The starting design was a nanobody directed at a DUF1801 domain-containing protein from Microbacteriaceae.

Target: MNSTKPSTPDQFFAGLPSGAKVALERLRAVIRTAVPEAEEVLGYGIPTYRLAGKPLVSLGAASKHLSLYVMDTAFADTHAERLAGFDASGGAIRFTPAAPLPADLVQWVVEERVRAVTAA

Starting nanobody: QVQLQESGGGLVQPGGSLRLSCAASGSTSPPDFMGWYRQVPGKERELVATINIFGGTEFADSARGRFTISRGNAKNTVYLQMNNLKPEDTAVYYCWSLFMSRSRGKTWGQGTQVTVSS

Residues are numbered sequentially along each chain, not by an antibody scheme. All structures and outcomes here are computational predictions, untested by experiment.

The binder gripped two patches. At the first, its F33, T50 and W96 packed against target Y44, with F33 also reaching I46. Binder N52 and E58 hydrogen-bonded to the Y44 backbone, and E58 also lay against target G43 and formed a salt bridge with R50. At the second, M100 of CDR3 nestled among target Y69, M71, T73 and G91, pairing its backbone with G91 and A92. Nearby, binder S101 hydrogen-bonded to target S89 and R94, S103 to D77, and the G105 backbone to T73.

## Variant 1

F33->W + N52->Y + E58->F was scored against the starting design, the first parent, and its predicted binding was judged far worse. No reliable pose emerged. Three residues contacting target Y44 had grown larger, so crowding or loss of the N52 and E58 polar bonds could have been responsible.

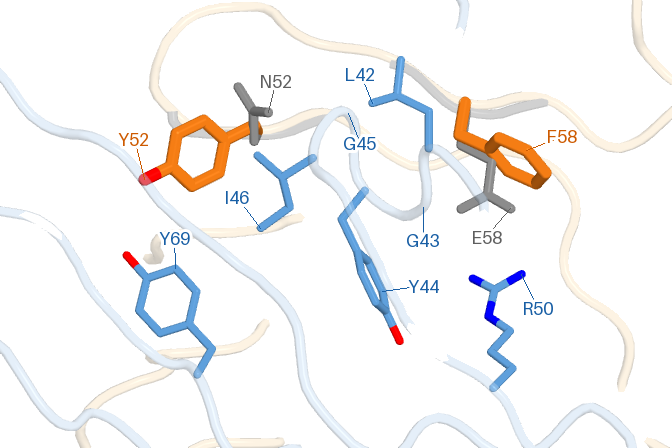
E58->F and N52->Y near target Y44 and R50, laid onto the parent's pose, with old side chains gray, new ones orange and target residues blue. These views use one predicted model apiece and draw its polar contacts as dashes; only those that persist from model to model count as bonds in the text.

## Variant 2

G55->K looked like neither a better nor a worse binder in the model. Glycine had grazed target K5, whereas lysine hydrogen-bonded to it through the backbone, a contact that needs no side chain. The parent was retained.

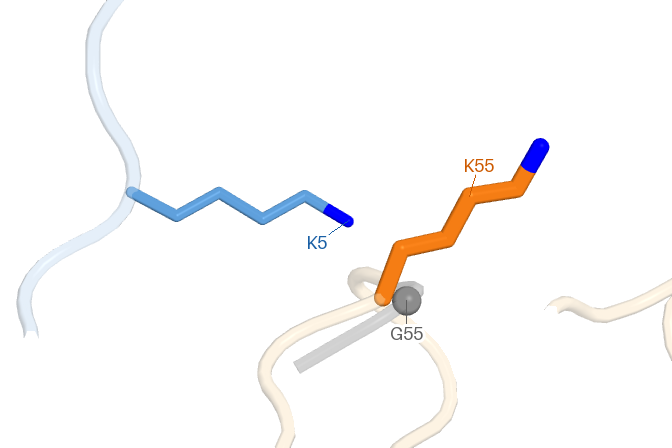
G55->K beside target K5.

## Variant 3

F54->L + F99->Y + S101->D improved predicted affinity and became the parent. Positions 54 and 99 remained peripheral, brushing target A61 and T73 respectively. D101 kept its backbone hydrogen bond to target S89 but lacked serine's bond to R94. Aspartate near that arginine might have been electrostatically favorable, but the contacts did not explain the gain, and no substitution could be credited alone.

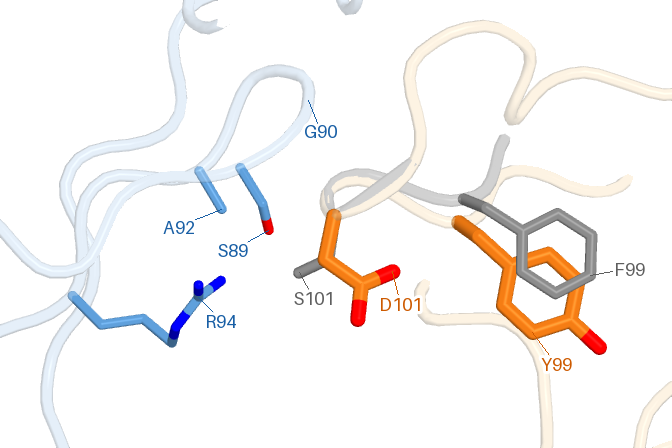
S101->D and F99->Y, with target S89, G90, A92 and R94.

## Variant 4

Given T50->V, the model expected improved binding. Both residues packed against target Y44. Valine keeps threonine's branched shape but has a methyl in place of the hydroxyl, which probably suited the aromatic ring better. V50 was carried forward.

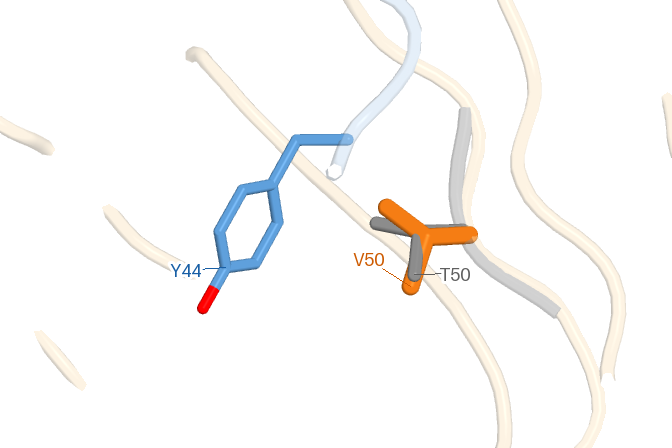
T50->V against target Y44.

## Variant 5

G55->K was scored against the updated parent, and its predicted binding was judged equivalent. This time lysine, like glycine, only skimmed target K5, suggesting that the side chain had little to do here. Glycine stayed.

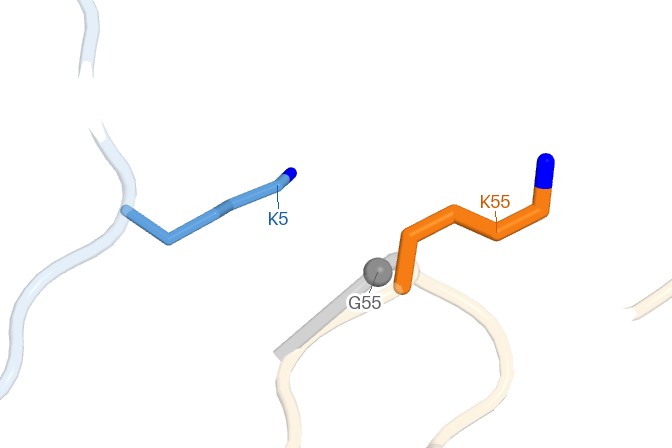
G55->K and target K5.

## Variant 6

V50->Q + R102->G + G105->V looked like a much worse binder, with no dependable modelled pose. In the parent, V50 packed on target Y44, while R102 and G105 lightly touched T73. Added polarity beside Y44 or a disturbed CDR3 conformation might have accounted for the decline.

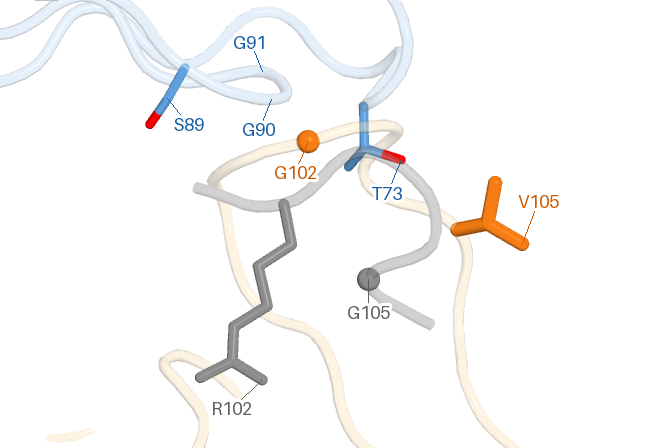
R102->G and G105->V near target T73 and G90, laid onto the parent's pose.

## Variant 7

F33->T sharply weakened predicted affinity, and the model could not place the binder with confidence. Phenylalanine had spanned target Y44 and I46; threonine was presumably too small and polar to cover that hydrophobic surface.

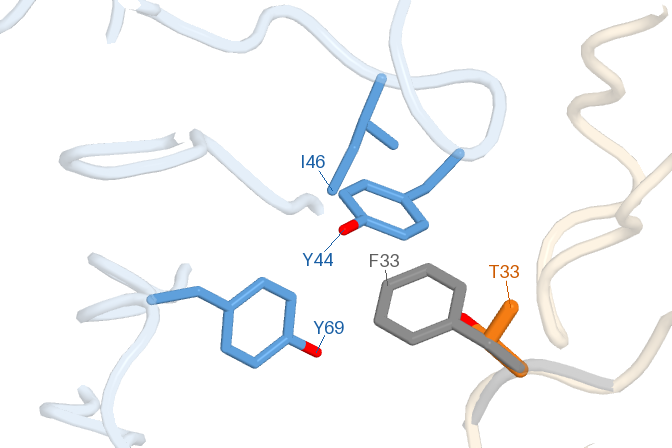
F33->T near target Y44, I46 and Y69, laid onto the parent's pose.

## Variant 8

Given M100->F, the model expected greatly diminished binding and offered no trustworthy pose. Methionine had fitted among target Y69, M71, T73 and G91. A rigid ring, though also hydrophobic, may have been unable to follow that contour while preserving the backbone bonds to G91 and A92.

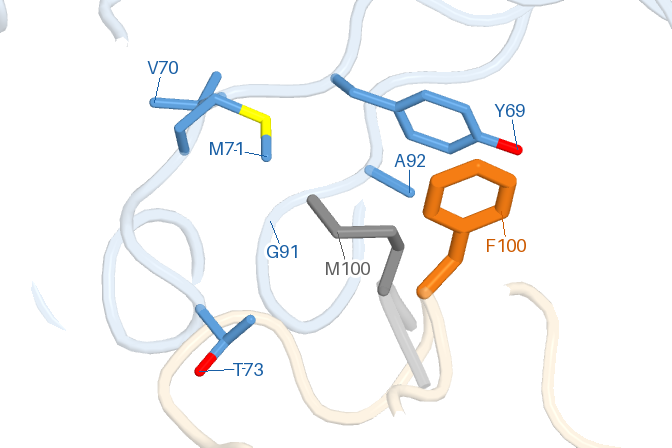
M100->F near target Y69, M71, T73 and G91, laid onto the parent's pose.

## Variant 9

E58->Y + Y99->D + D101->W was judged far worse than the parent in predicted binding. W101 spread over target D87, A88, S89, A92 and R94, and binder D32 and L54 gained contacts with Y69 and A61 respectively. D99, however, had no stable partner, and Y58 packed on target Y44 without glutamate's hydrogen bond or R50 salt bridge. Binder N52 also lost its bond to Y44, and M100 its packing on M71. The new contacts apparently could not compensate for weakened anchors.

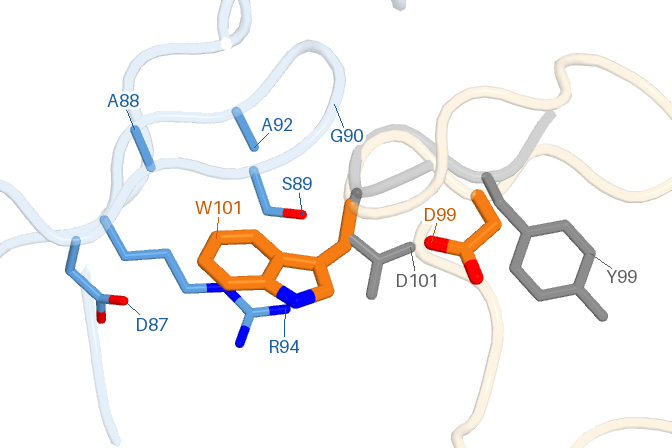
D101->W and Y99->D, with target D87, S89, A92 and R94.

## Variant 10

G56->D looked like a far worse binder to the model, which settled on no reliable pose. Glycine had lain lightly against target K5, Y44 and G45. A side chain may have crowded this approach or strained the CDR2 turn.

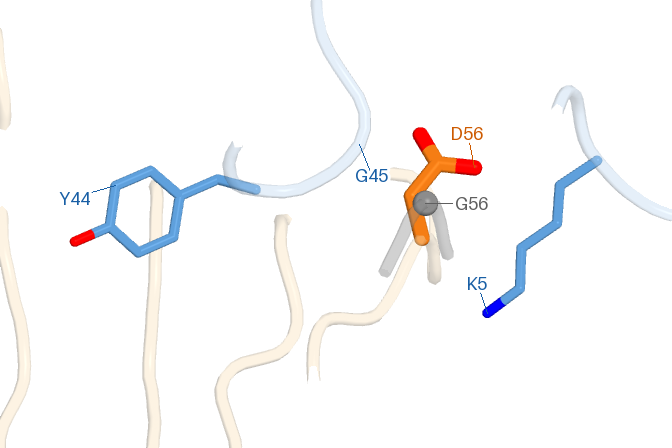
G56->D near target K5, Y44 and G45.

## Variant 11

L98->M improved predicted affinity. Leucine had scarcely reached target T73, whereas methionine packed against it, probably because its longer, unbranched chain could bridge the gap. This variant became the parent.

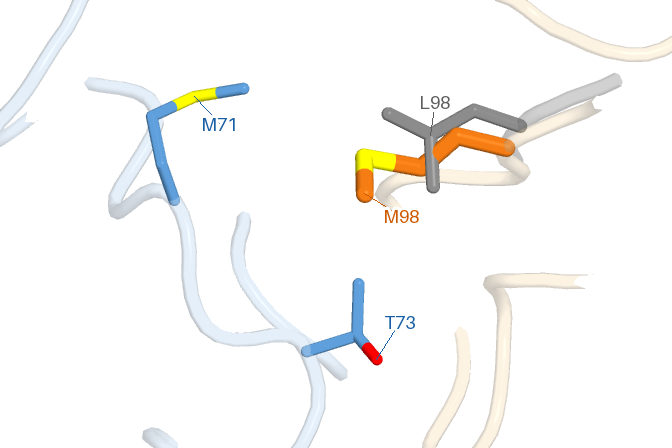
L98->M beside target M71 and T73.

## Variant 12

Given F33->N, the model expected much poorer binding. In this parent F33 packed against target Y44, I46 and Y69. The variant adopted a different pose, with N33 hydrogen-bonded to the backbone of target E81 and R82. As with threonine, a small polar residue seemed unable to hold the hydrophobic patch.

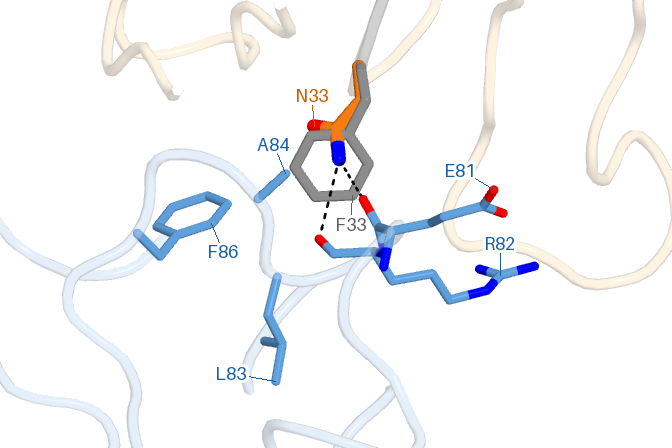
F33->N near target E81 and R82, with the parent laid onto the new pose.

## Variant 13

G56->D + Y99->N + R104->G was scored against the parent, and its predicted binding was judged far worse. D56 packed on target G45 and formed a salt bridge with K5, and binder D101 gained another with R94. Positions 99 and 104 still only brushed target T73. These contacts did not explain the decline, although G56->D had already fared badly alone.

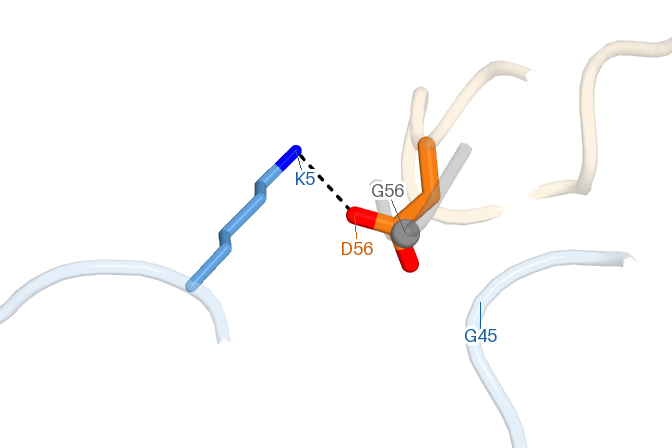
G56->D beside target K5 and G45.

## Variant 14

S103->G looked like a worse binder in the model. Serine had hydrogen-bonded to target D77 in a helix, while glycine merely grazed T73 and G90. Losing the hydroxyl that partnered the carboxylate was the likely cost, perhaps along with a looser loop.

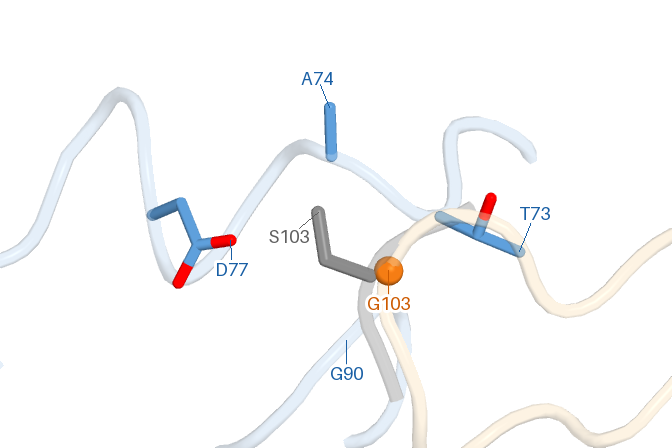
S103->G near target T73, D77 and G90.

## Variant 15

N52->S greatly weakened predicted affinity and left the pose uncertain. Asparagine had hydrogen-bonded to the backbone of target Y44. Serine can also form hydrogen bonds, but probably lacked the reach or geometry for this one.

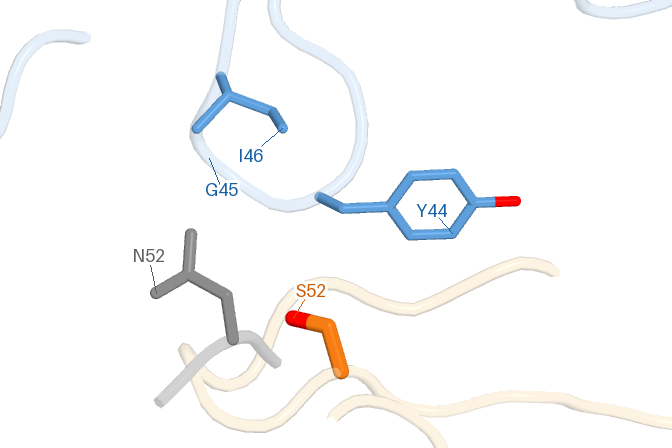
N52->S near target Y44, G45 and I46.

## Variant 16

Given N52->Y + D101->T + R104->L, the model expected greatly diminished binding, with no convincing pose. In the parent, D101 bonded to target S89 through its backbone and R104 hardly met T73. Removing the N52 amide that held target Y44 was the likeliest cause, in keeping with the serine result, though this variant did not isolate it.

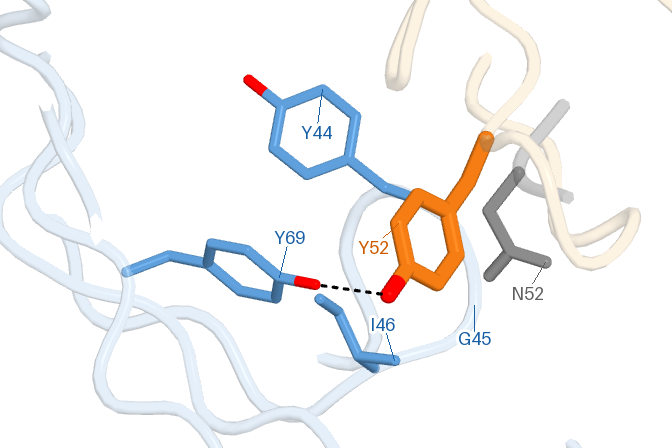
N52->Y near target Y44, G45, I46 and Y69.

## Variant 17

G56->N was judged far worse in predicted binding, and its placement was unreliable. Glycine had just touched target Y44 and G45. Because neutral asparagine fared as poorly as aspartate, size or backbone conformation seemed a better explanation than charge.

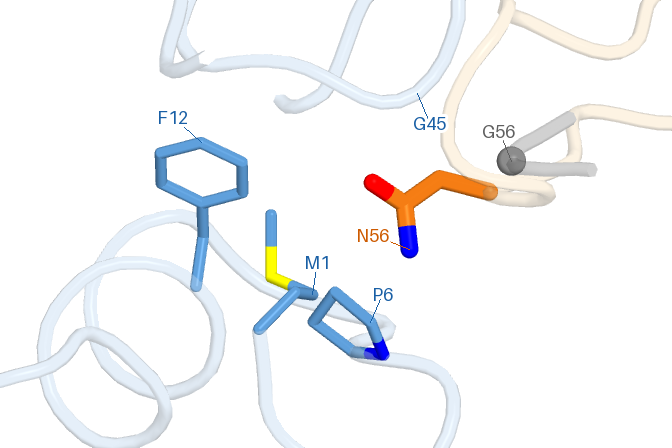
G56->N, with target M1, P6, F12 and G45.

## The resulting design

The best design was variant 11, carrying T50->V + F54->L + L98->M + F99->Y + S101->D. Its predicted binding was far better than that of the start, and its interface was modelled with confidence.

Final nanobody: QVQLQESGGGLVQPGGSLRLSCAASGSTSPPDFMGWYRQVPGKERELVAVINILGGTEFADSARGRFTISRGNAKNTVYLQMNNLKPEDTAVYYCWSMYMDRSRGKTWGQGTQVTVSS

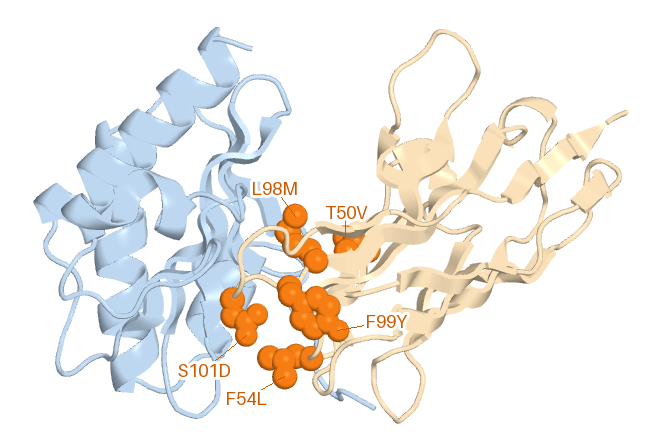
The final complex, with the target pale blue, the binder pale orange and side chains that differ from the start as orange spheres.

## What the predictions favored

Around target Y44, the predictions favored a hydrophobic cradle: phenylalanine at binder position 33 and valine at 50, alongside the untested W96. Asparagine at 52 held the target backbone, and glycine was preferred at 56 despite its slight contact. E58 bridged to target R50, although it was only ever replaced in combination.

At the second patch, they favored flexible methionine at binder position 100 among target Y69, M71, T73 and G91, another methionine at 98 against T73, and serine at 103 for D77. L54, Y99 and D101 were supported only as a set, and position 55 accepted glycine or lysine.

The changes to avoid, on these predictions, were small polar residues at 33, a ring at 100, aspartate or asparagine at 56, and loss of the hydrogen-bonding side chains at 52 and 103. Modest refinements beside the existing anchors fared better than variants that gained contacts while disturbing them.